Side-chain substitutions in a nanobody designed against thioredoxin

The target is thioredoxin from Mycoplasmatota: MTVINSSQEFKKTLEENERVLVDFYADWCGPCKMMAPLFEQASKEVTGVTFAKLNVDVVAEVAQEFQIFSIPTTIAFLKGKMVGQPTPGFMPKEQIIKLANTLKSE

The starting nanobody, numbered sequentially along its chain, is the first baseline: EVQLVESGGGLVQPGGSLRLSCAASGRTDSVVIMGWYRQAPGKGRELVAGILVKSGVTGYADSVKGRFTISRDNAKNTLYLQMNSLRPEDTAVYYCAFGVPDYGNDAGEFYIYWGQGTLVTVSS

All structures and binding outcomes here are predicted by computation, not measured.

The first design substitutes L52V in the nanobody's CDR2, and predicted binding is greatly reduced. L52 lies against the target's aromatic W28 and F69, whereas the valine variant cannot be placed reliably on the target. Valine is also hydrophobic, but it is shorter and branches next to the backbone, so it may fail to reach both rings. Leucine stays.

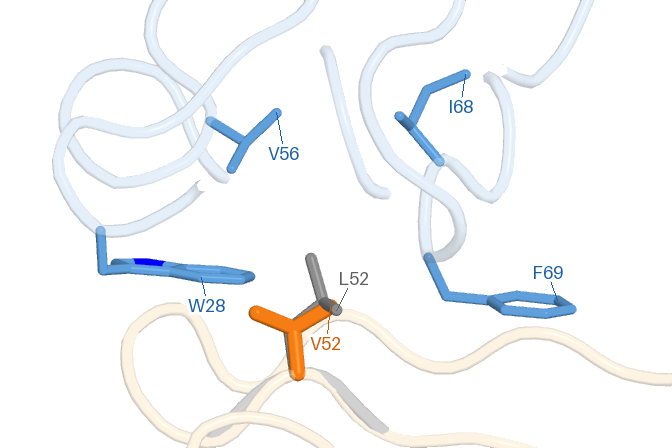
L52V laid onto the baseline pose near target W28, V56, I68 and F69, with the old side chain gray, the new one orange and target residues blue. Here and below, any dashes link polar atoms that lie close in one sampled model; some don't hold up in repeat predictions, and the text doesn't count them.

Pairing L52M with A107V in CDR3 is predicted to be damaging. Methionine replaces the leucine beside target W28 and F69, while valine enlarges an alanine that only grazes target P31 and M34. No dependable binding geometry emerges. Either change could disturb the fit, and neither is kept.

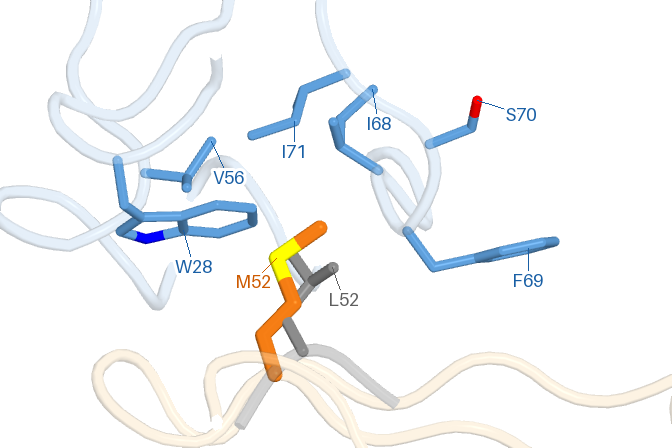
L52M with target W28, F69 and neighboring residues.

With V100T and G108L, both in CDR3, predicted affinity is lower. V100 has no lasting contact with the target, and G108 just brushes target P31. The variant's position on the target is uncertain. Leucine may crowd the approach to P31, or the more polar threonine may alter the loop, but the effects cannot be separated. Both are discarded.

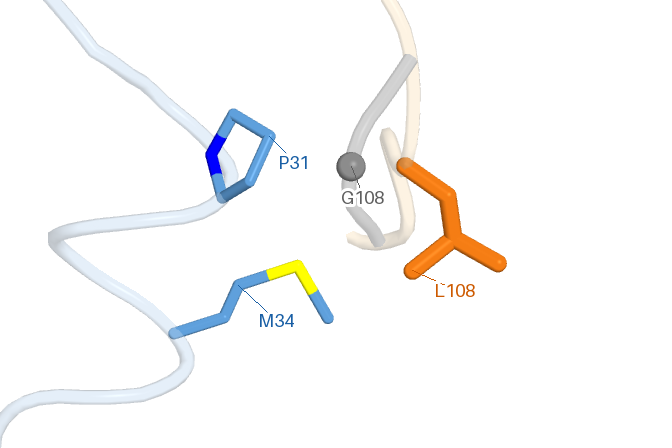
G108L laid onto the baseline pose beside target P31 and M34.

N105S in CDR3 leaves predicted binding essentially unchanged. Neither asparagine nor serine engages the target consistently, so exchanging these small polar residues probably costs and gains little. The baseline retains asparagine.

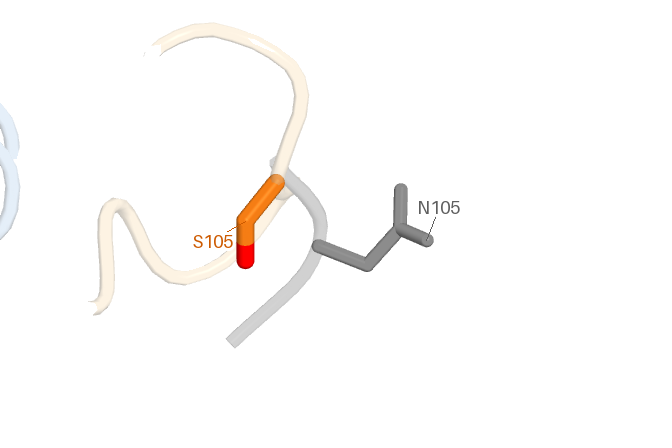
N105S, with no target residue close enough to be drawn.

The CDR2 substitutions K54N and G59H together give much lower predicted affinity. K54 rests against the target's D57, where a positive charge would complement the acid, and G59 lightly touches target Q67 and F69. The variant has no trustworthy pose. Lost charge and added bulk are both plausible causes, and the pair is dropped.

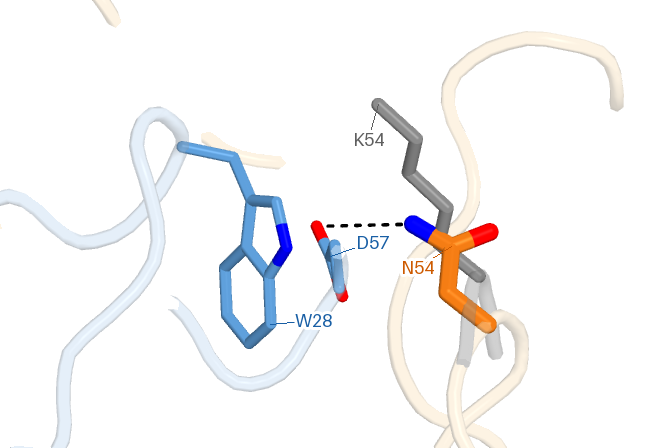
K54N with target W28 and D57.

Combining T58S in CDR2 with G104Y in CDR3 is predicted to be advantageous. Serine preserves the backbone hydrogen bond from position 58 to the target's Q64, and tyrosine, like the glycine before it, makes no persistent target contact. Nearby, the nanobody's I33 gains contact with target W28 as L52 loses it. This suggests a small shift in seating, but does not show which substitution helps. Both enter the baseline.

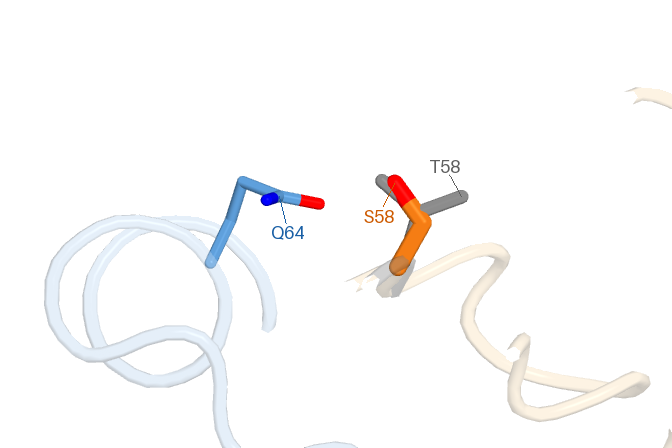
T58S with target Q64.

D106Y in CDR3 is predicted to be severely damaging. The aspartate only skims the target's M34, and with tyrosine the complex is no longer well defined. So light a contact explains little, though the loop may need the charge or lack room for a ring. The substitution is not retained.

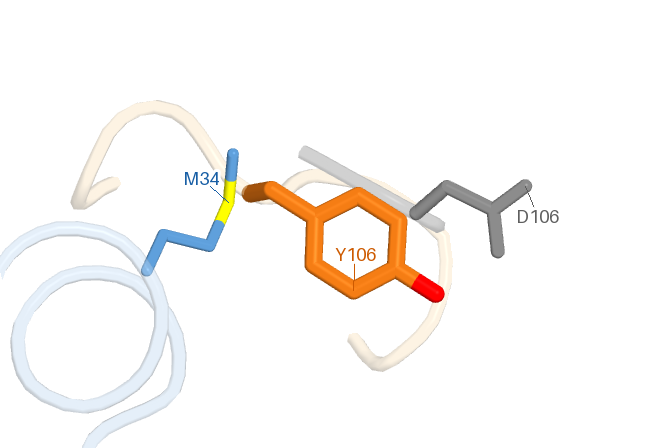
D106Y laid onto the baseline pose beside target M34.

When G59V is introduced alone, predicted binding is sharply reduced. G59 sits at the edge of contact with target Q67 and F69, and the valine variant finds no convincing placement. As with the earlier design containing histidine here, a side chain may obstruct close approach or restrict a backbone shape that glycine allows. Glycine remains.

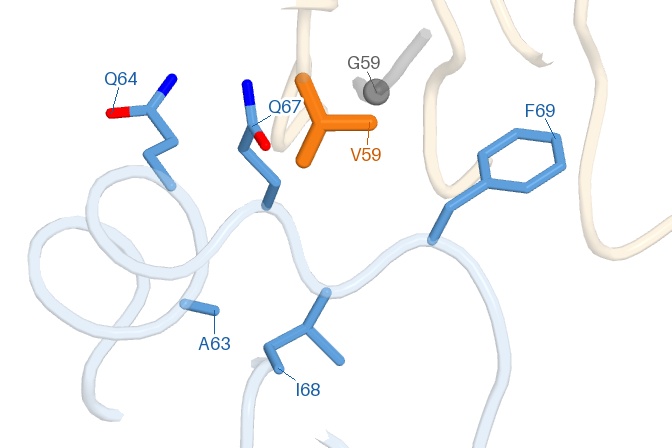
G59V with target A63, Q64, Q67, I68 and F69.

L52M, now on its own, gives far lower predicted affinity. In this baseline L52 leans on the target's F69, while methionine leaves the binding geometry unresolved. Together with the valine result, this suggests that hydrophobicity is not enough and that leucine's length and branched tip suit the aromatic surface. The baseline stands.

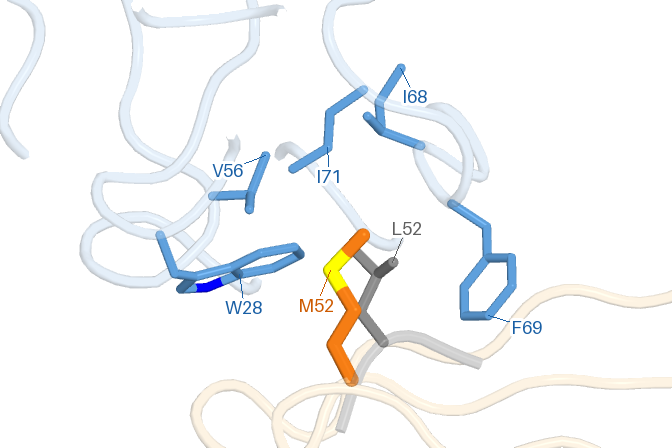
L52M with target W28, V56, I68, F69 and I71.

The design with V57I in CDR2 and Y104W in CDR3 is predicted to be tolerated, with no clear gain. V57 nestles among target A60, A63, Q64 and I68, and isoleucine keeps all of these but I68. Tryptophan reaches target G30, P31 and M34, a largely nonpolar patch that tyrosine does not steadily engage. The gain and loss may cancel, or both may be minor. Neither substitution is carried forward.

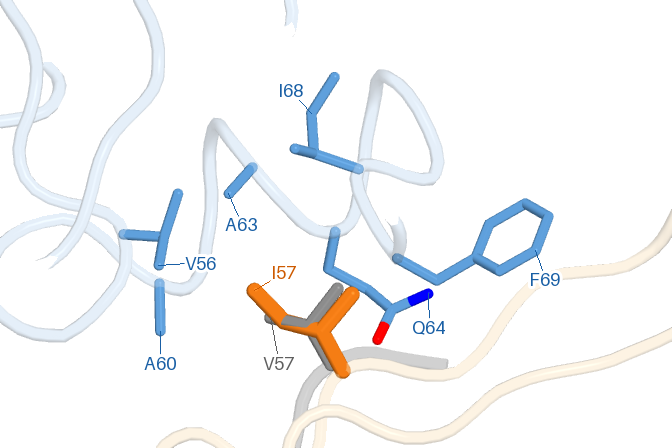
V57I with target A60, A63, Q64, I68 and neighboring residues.

F110K in CDR3 is predicted to be highly damaging. The phenylalanine covers the target's W28, C29 and P31, and the lysine variant has no reliable pose. An aromatic ring suits tryptophan and proline surfaces, whereas lysine offers no flat face and would probably bring a charge into nonpolar surroundings. Phenylalanine is kept.

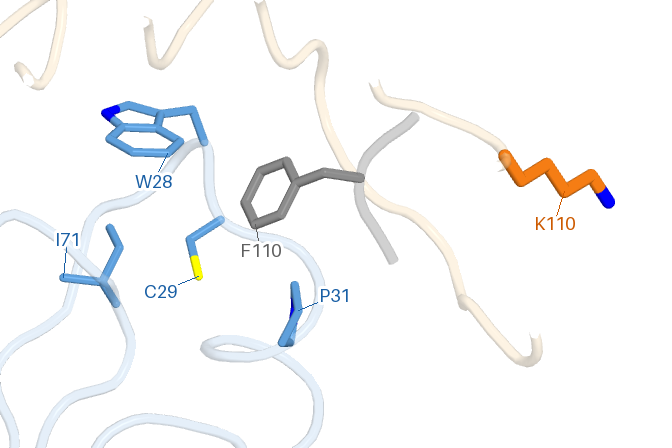
F110K laid onto the baseline pose among target W28, C29, P31 and I71.

With S58Y, predicted binding is improved. The backbone hydrogen bond to the target's Q64 persists, and the tyrosine now also lies against that glutamine. The ring probably supplies a broad contact surface that serine is too small to offer. Y58 joins the baseline.

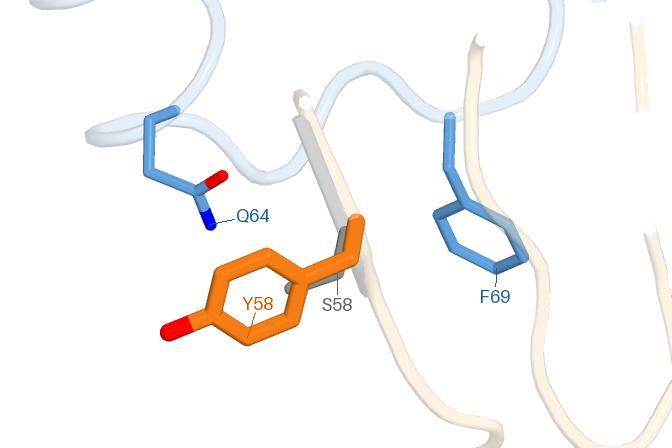
S58Y with target Q64 and F69.

Y58N lowers predicted affinity. Asparagine retains the backbone hydrogen bond to target Q64 but gives up the close side-chain contact, and the nanobody's V57 loses touch with target I68. The ring may therefore help seat its neighbor as well as cover Q64. Tyrosine stays.

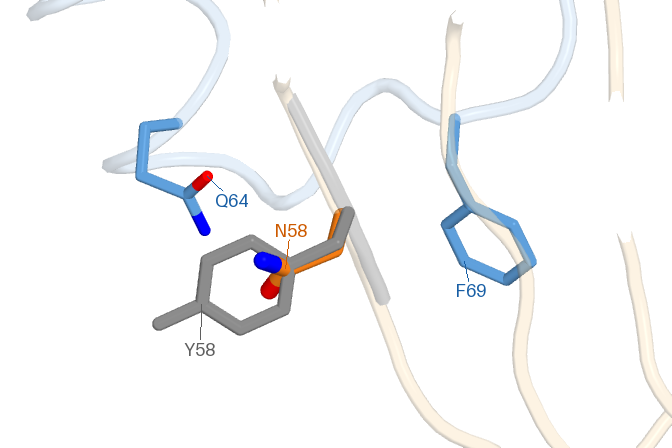
Y58N with target Q64 and F69.

D106E is predicted to be advantageous. Glutamate, like aspartate, makes only glancing contact with the target's M34, so the contacts do not explain the gain. Given the tyrosine result, the position may favor an acid, with the longer one better accommodated in the loop. E106 becomes part of the baseline.

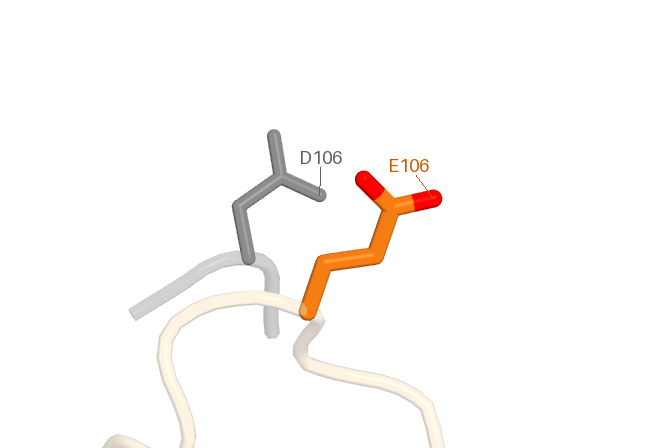
D106E, with no target residue close enough to be drawn.

For Y58T combined with N105S, predicted binding is strongly reduced. Threonine keeps the backbone hydrogen bond to target Q64 without the ring's contact, and position 105 still makes no regular contact with the target. Because N105S alone was neutral in an earlier baseline, loss of the tyrosine is the likelier cause. Both substitutions are set aside.

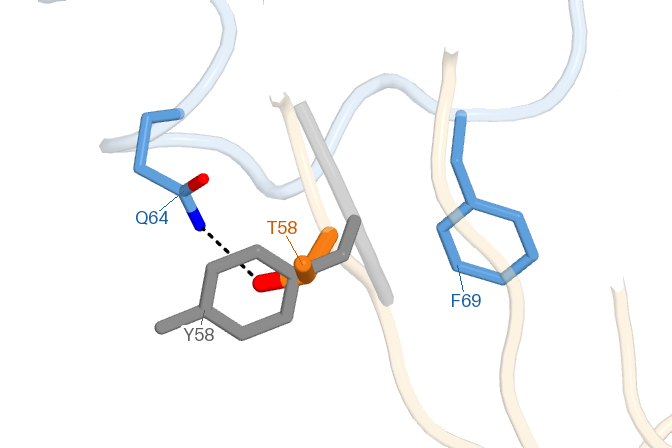
Y58T with target Q64 and F69.

Y58P results in much lower predicted affinity. Tyrosine meets the target's Q64 through both ring and backbone, but the proline variant cannot be positioned with confidence. Proline removes the aromatic surface, lacks a backbone NH and constrains the chain, any of which could upset this part of CDR2. It is not adopted.

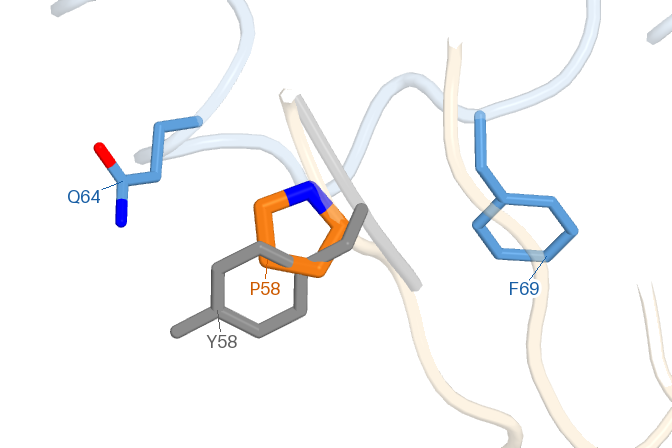
Y58P with target Q64 and F69.

Y58T by itself is predicted to be very damaging. Threonine keeps the backbone hydrogen bond and even adds a further hydrogen bond to target Q64. However, the ring's contact is gone, the nanobody's S55 no longer rests against target D57, and its F110 loses target C29. A new hydrogen bond apparently cannot repay the looser fit. The baseline is unaltered.

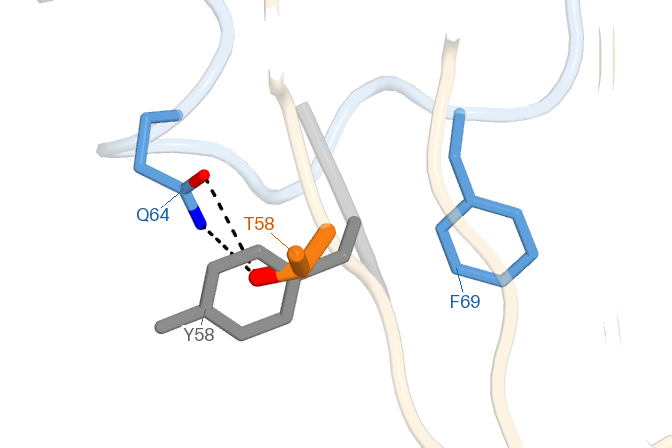
Y58T with target Q64 and F69.

When L52V is made in the current baseline, predicted binding is greatly reduced. Here L52 contacts both W28 and F69 of the target, and valine again yields no dependable pose. The substitutions gained elsewhere do not seem to relieve the need for leucine, which is retained.

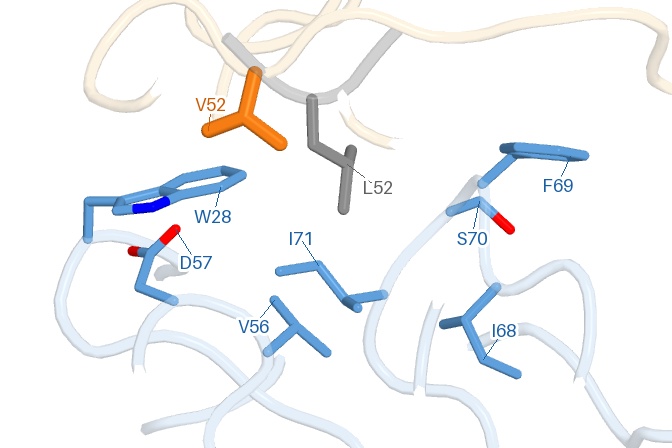
L52V with target W28, F69 and surrounding residues.

The best design carries T58Y, G104Y and D106E relative to the start. Its predicted binding is greatly improved, although the modelled interface is only moderately confident.

Its sequence is: EVQLVESGGGLVQPGGSLRLSCAASGRTDSVVIMGWYRQAPGKGRELVAGILVKSGVYGYADSVKGRFTISRDNAKNTLYLQMNSLRPEDTAVYYCAFGVPDYYNEAGEFYIYWGQGTLVTVSS

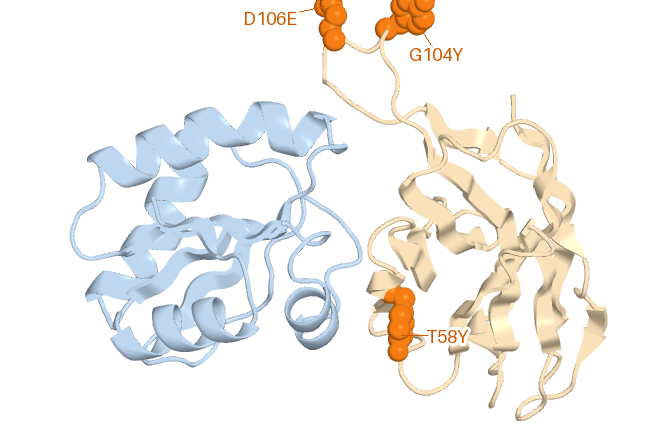
The final complex, with the target pale blue, the nanobody pale orange and the side chains that differ from the start as orange spheres.

The predictions favor a binder that covers the target's W28 and F69 with well-fitted hydrophobic side chains. The nanobody's L52 spans both, with V32 on W28 and framework L47 on F69, while aromatic F110 covers target W28, C29 and P31. The rest of CDR2 follows the neighboring surface. K54 and S55 meet target D57, with S55 bonding through its backbone, and a small aliphatic residue at 57 fits among target A60, A63, Q64 and I68. Position 58 does best as tyrosine, which adds ring contact to a backbone hydrogen bond with target Q64. At the margin, glycine is favored at 59 and glutamate at 106, while the separate contribution of Y104 is unknown.

The predictions disfavor valine or methionine at 52, lysine at 110, and proline or small polar residues in place of Y58. They also caution against treating a light contact as spare room, since valine at 59 and tyrosine at 106 each greatly reduce predicted binding.